Designing a helical minibinder against PurS

A binder for this site had to cover exposed leucine, isoleucine and valine side chains while accommodating the asparagines and charged residues beside them. Burying hydrocarbon is generally favorable, but burying a polar group is costly unless a new hydrogen bond replaces those it made with water. The target was PurS, a subunit of phosphoribosylformylglycinamidine synthase, from the Terrabacteria group. All structures and binding effects here were computed, and none was measured.

Target sequence: MEETFSVRVDVMLRQEINDPQGLAIANGLRELGYHEVSKVRAGKRIDLQLRAENAEDAITKADSMASSLLANLVIEDYSITLI

Starting binder: SRRERMKRLLARMASLLFDQAIDLAEKNGIDPDETREAKAKFDANPEGMEEAAEAFAAIIDRLLKKVKDDPAGVILLNNYYDAFQLVEANWLSQ

In silico complex, binder last:
Amino acid sequence: MEETFSVRVDVMLRQEINDPQGLAIANGLRELGYHEVSKVRAGKRIDLQLRAENAEDAITKADSMASSLLANLVIEDYSITLI
Amino acid sequence: SRRERMKRLLARMASLLFDQAIDLAEKNGIDPDETREAKAKFDANPEGMEEAAEAFAAIIDRLLKKVKDDPAGVILLNNYYDAFQLVEANWLSQ
């Protein structure tokens, strides 16, 4: 019997890669007067619901979704959280 | 040097992105030979990043025409394109 699970997938650029969006945000914050800002990195939070047999199955399914579509593992990492 | 290590990492990332596109081209019945040749040329001389980016965009465009009615395929291909653009931008900033 399958149940519905809520899952959060957080996708971030790998640490080694410069983040132009993050740099633009940091520069914008400094222009607004927040000069204490040194580094900003931006990513994607993807919240989804899926049917699964149990929590472990939900995580396994979400992992497959992340690695196949939600993240590009050449340049990104992801983490999965049940919500 | 740290600059040289970063360039080697970025070149490896670009090469791996070519592998992803080639694999997808084969799965979709698109002849990957020109893309394989572009990858080999880039692997031999990563200073050719701009030419590599043009070749990468070309195979993504061909794939998009093939999967235009598949929303998941379109998302994936746009992600591939954006990834290569990010790698190229990082390369140029070195």

Two binder helices formed the starting interface. Helix 1 ran past target R14, E16, I17, N72 and V74, while helix 4 met target L13, I17, N18, P20, L69 and I75. Replacements always name binder positions. Each set was made on the working design, the best so far, and compared with it.

1. L17M + I75G + N79Y changed both helices. Binder L17 had rested on target V74, while binder I75 touched target L69 and binder N79 hydrogen-bonded to that leucine's backbone. The modelled interface deteriorated sharply, and no reliable binding arrangement emerged. Glycine's missing side chain and tyrosine's bulk may both have disturbed the fit around target L69, although the effects could not be separated.

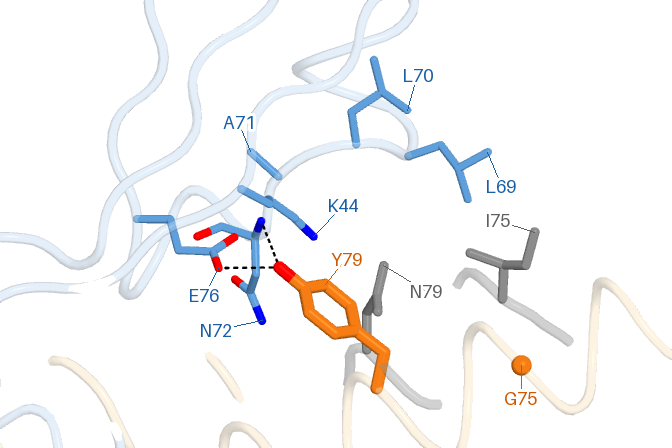
N79Y and I75G near target L69, A71 and N72, with old side chains gray, new ones orange and target residues blue. Throughout, dashed lines are the polar contacts of just the one model drawn; only those that persist from model to model count as bonds in the text.

2. L16F + L17H + A83V replaced two leucines lying against target V74 and an alanine against target I75. This was a much poorer predicted binder, which could not be placed with confidence. A polar histidine beside hydrocarbon, or crowding by the larger side chains, might have been responsible.

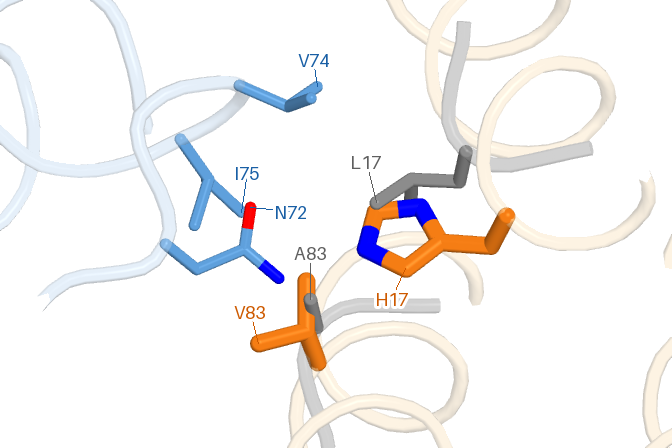
L17H and A83V beside target N72, V74 and I75.

3. L17F + L76I exchanged leucines that contacted target V74 and L69, respectively. The modelled interface deteriorated greatly. Binder F17 reached target V74 and I75, and binder I76 still met target L69, but binder N79 lost its hydrogen bond to the target backbone. The altered shapes may have shifted the helices, so that extra contact did not mean a better fit.

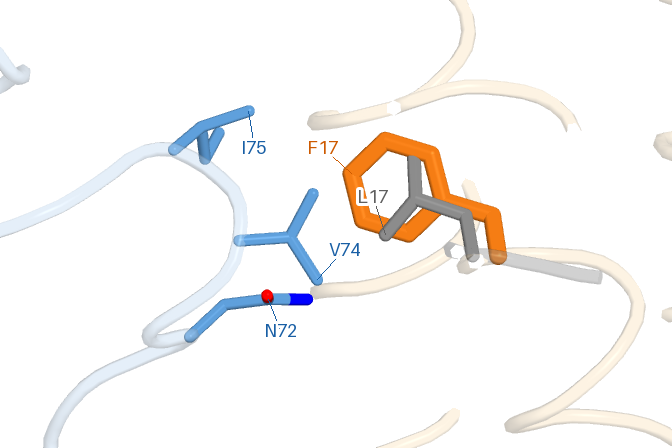
L17F beside target N72, V74 and I75.

4. M6H + L9Y replaced two nonpolar residues that leaned on target E16. Predicted binding was essentially unchanged, and the starting sequence remained the working design. Binder H6 hydrogen-bonded to that glutamate's backbone, and binder Y9 both touched and hydrogen-bonded to the residue. Binder Q20 gained contact with target V74, but binder M13 lost target R14 and I17, so gains and losses may have cancelled.

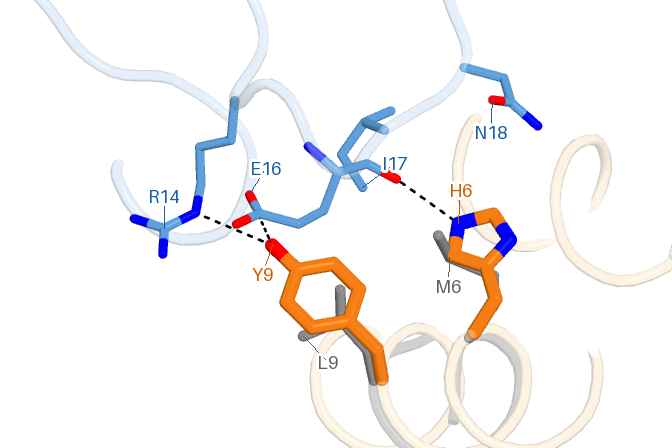
L9Y and M6H near target R14, E16, I17 and N18.

5. In L17Y + Q20N + A72G, the old leucine had touched target V74, the glutamine had hydrogen-bonded to target N72, and the alanine had grazed target L69. The result was a far poorer predicted binder with no dependable pose. Asparagine may have been too short to keep the bond, or tyrosine too bulky for the leucine's place.

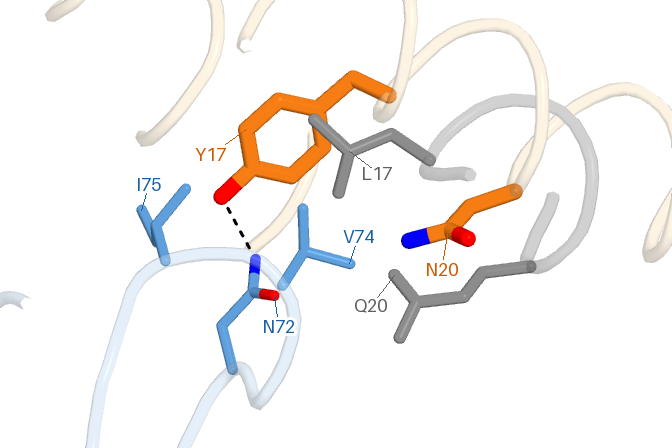
L17Y and Q20N near target N72, V74 and I75.

6. L16F + L86K + N90M involved binder L16 on target V74, binder L86 among target L13, I17 and P20, and binder N90, which hydrogen-bonded to the side chain and backbone of target N18. The modelled interface deteriorated severely, leaving the binder's position uncertain. Lysine brought charge to a nonpolar cluster and methionine lacked the bonding amide, both plausible costs.

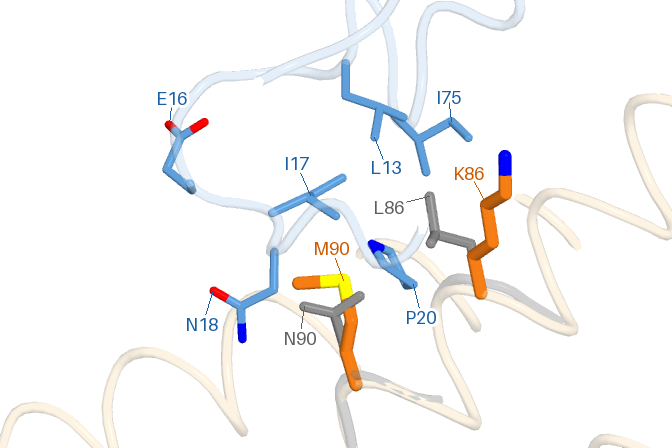
L86K and N90M laid onto the earlier pose, near target L13, I17, N18 and P20.

7. M6Q + M13L + S93V replaced a methionine on target E16, another spanning target R14, I17 and V74, and a serine at the fringe of target N18. The modelled interface held about level, and the replacements were not kept. Binder Q6 hydrogen-bonded to the backbone of target E16, binder L13 retained target I17 and V74, and the valine stayed peripheral. Binder Q20 also reached target V74. These positions seemed fairly tolerant.

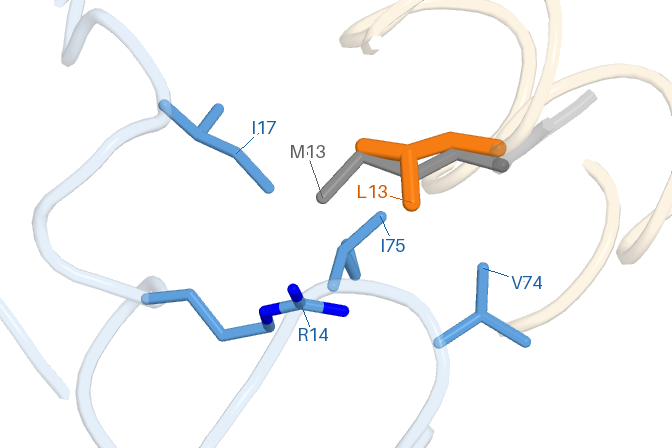
M13L near target R14, I17, V74 and I75.

8. L10F + L64K + A89Q changed three residues with no consistent target contact. The modelled interface improved, and this became the working design. Binder F10 lay against target E16 and I17, binder Q89 brushed target P20, and binder N90 gained contact with target I17. The lysine on helix 3 made no steady contact. The ring's longer reach was a likely explanation, though it was not tested alone.

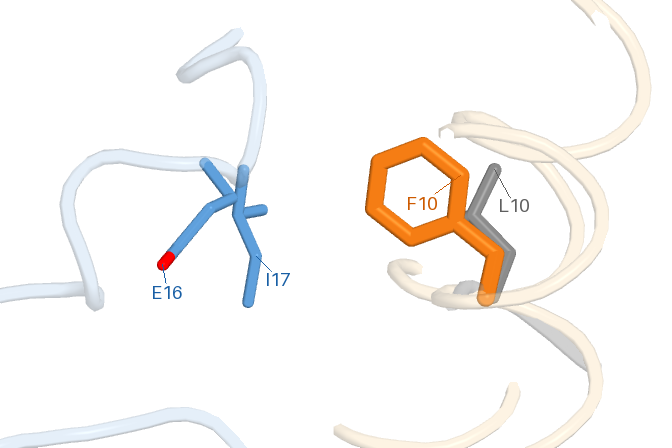
L10F beside target E16 and I17.

9. M13L + A83V + N90D altered the methionine on target R14, I17 and V74, the alanine on target I75, and the asparagine that touched target I17 and bonded to the backbone of target N18. A much poorer predicted binder resulted, without a trustworthy pose. Since M13L had been tolerated earlier, suspicion fell on valine's bulk or on aspartate, which adds charge and lacks asparagine's side-chain hydrogen-bond donor.

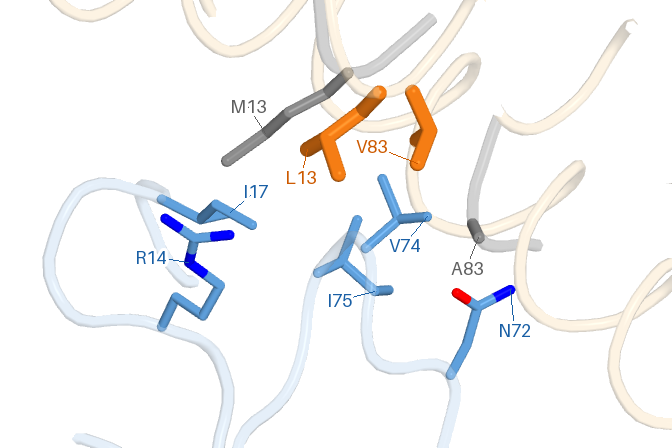
M13L and A83V laid onto the earlier pose, near target R14, I17, V74 and I75.

10. L17V + I75T + V87D replaced residues that respectively contacted target V74, contacted target L69 and skimmed target I75. The modelled interface deteriorated steeply, and no clear docking position was found. Shortening one nonpolar side chain and making two others polar or charged probably left the target's hydrophobic surface poorly covered.

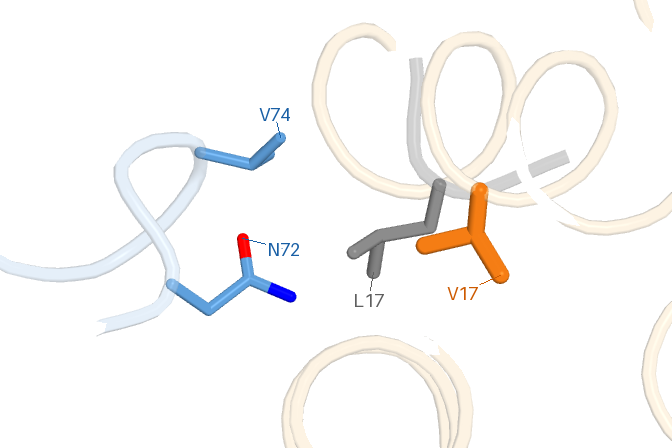
L17V laid onto the earlier pose, near target N72 and V74.

11. L9Y + G48K changed the leucine against target E16 and a loop glycine with no regular target contact. This was a better predicted binder and became the working design. Binder Y9 kept the contact and added a hydrogen bond to target E16, while binder Q20 gained target V74 and the lysine found no steady partner. The hydroxyl may have helped, but the same bond had brought no net gain in design 4, so the accompanying residues probably mattered.

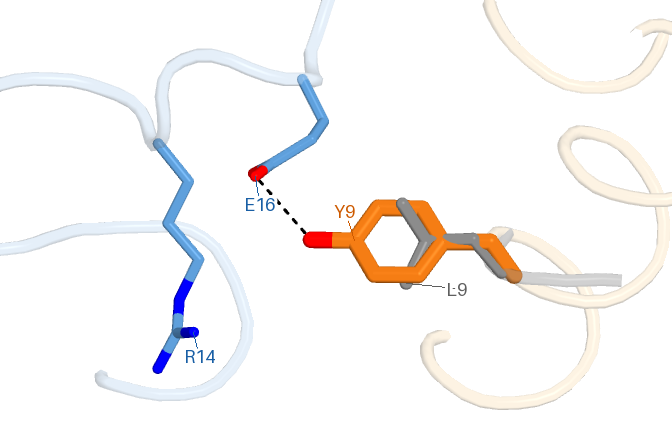
L9Y beside target R14 and E16.

12. L17E + N79E replaced the leucine on target V74 and an asparagine that by now only grazed target N72. The modelled interface deteriorated drastically, and the binder could not be positioned reliably. Burying a carboxylate against valine would be expected to cost energy, although the second glutamate may also have contributed.

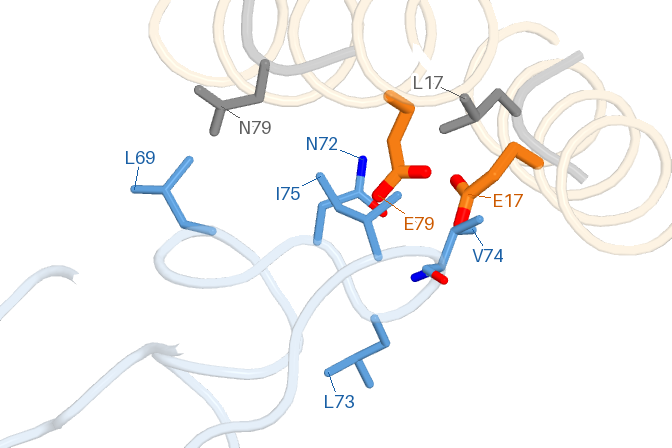
N79E and L17E laid onto the earlier pose, near target L69, N72, V74 and I75.

13. M13L + F42H + D70S changed the methionine then touching target I17 and V74, along with helix 2 and loop residues that lacked steady target contacts. The modelled interface improved, and all three replacements entered the working design. Binder L13 touched only target V74, the other two gained no lasting contact, and binder Y9 lost its hydrogen bond to target E16. The contacts did not explain the gain.

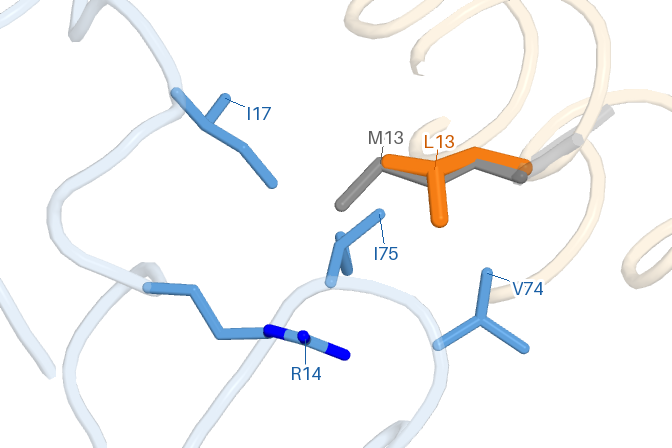
M13L beside target R14, I17, V74 and I75.

14. F10R + N90V replaced the ring on target I17 and the asparagine that touched target I17 and N18, bonding to the latter's backbone. The design was a poorer predicted binder. Arginine made no stable contact, and valine met target N18 and P20 without the bond. Binder Y9 regained its bond to target E16, while binder N79 lost one it had formed with target N72. Losing the ring, the amide or both probably accounted for the decline.

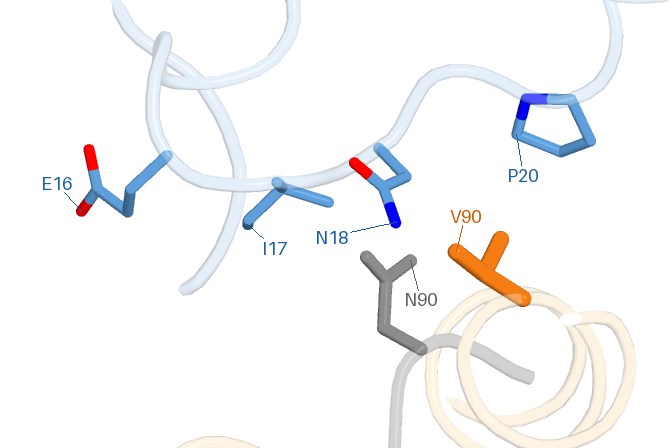
N90V near target E16, I17, N18 and P20.

15. F10E + Q20Y + N90L changed that same ring and asparagine, plus the glutamine that bonded to target N72 and touched target V74. This gave a far poorer predicted binder whose placement was unresolved. Removing both hydrogen-bonding amides while bringing charge toward target I17 probably disturbed several parts of the interface at once.

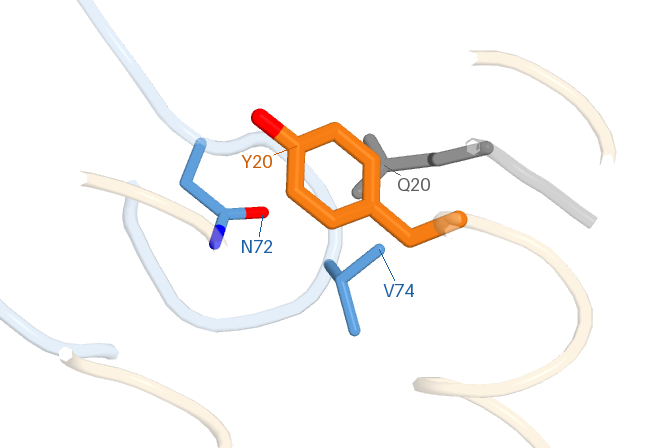
Q20Y beside target N72 and V74.

16. L16P + L17T + L86N replaced two leucines on target V74 and the one nestled among target L13, I17 and P20. The modelled interface deteriorated heavily, with no credible pose remaining. Proline may have distorted helix 1, and the two polar residues were probably poor substitutes against hydrocarbon.

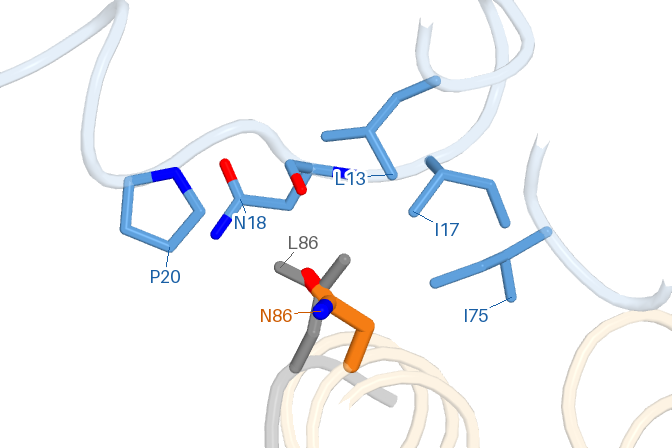
L86N near target L13, I17, N18, P20 and I75.

17. L16E + D61E changed a leucine on target V74 and a helix 3 aspartate without persistent target contact. Predicted binding stayed about the same, so the working design was retained. Binder E16 still touched target V74 and binder E61 had no steady contact, while binder N79 lost its bond to target N72. Position 16 may have been exposed enough for glutamate's methylenes to meet the valine with its charge left in water.

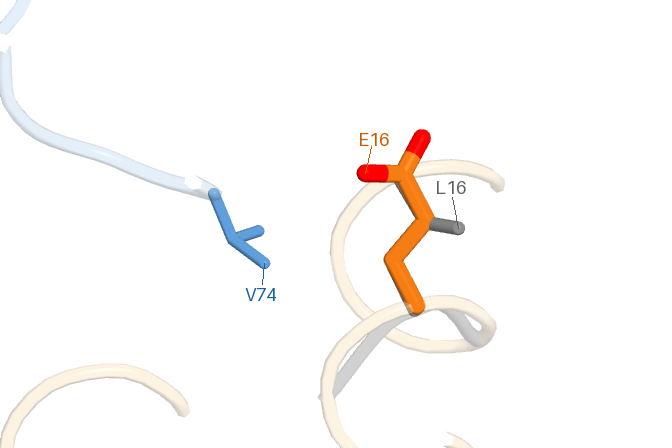
L16E beside target V74.

The best overall was design 13, a far better predicted binder than the start, with a confidently modelled interface. It carried L9Y + L10F + M13L + F42H + G48K + L64K + D70S + A89Q.

Final binder: SRRERMKRYFARLASLLFDQAIDLAEKNGIDPDETREAKAKHDANPEKMEEAAEAFAAIIDRLKKKVKDSPAGVILLNNYYDAFQLVEQNWLSQ

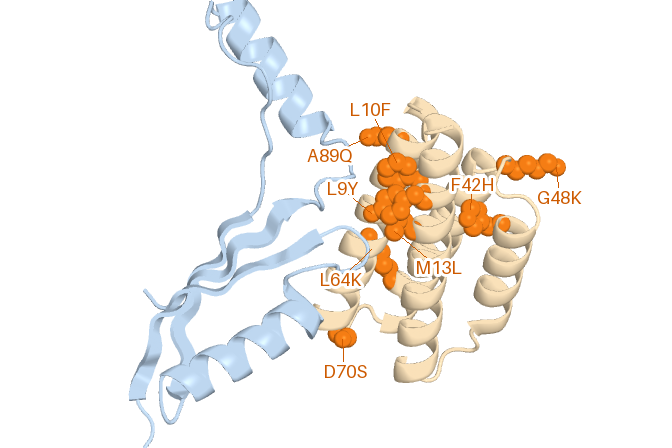
The final complex, with the target pale blue, the binder pale orange and side chains that differ from the start as orange spheres.

The predictions favored a closely fitted nonpolar center. Binder L13, L16 and L17 covered target V74, binder I75 and L76 covered target L69, the small binder A83 met target I75, and binder L86 sat among target L13, I17 and P20. Amides complemented this center, with binder Q20 and N79 hydrogen-bonding to target N72 and binder N90 to the backbone of target N18. Aromatic residues at binder positions 9 and 10, facing target E16 and I17, accompanied predicted gains, although neither was tested alone.

The predictions also favored keeping leucine at binder position 17, since every design that replaced it fared far worse, albeit always with other replacements. With the same caveat, they argued against valine at binder position 83, polar or charged residues at 86, glycine or threonine at 75, and replacing binder Q20, N79 or N90. Binder positions 6, 13 and 16 offered more room for variation, though proline within the helix remained a risk.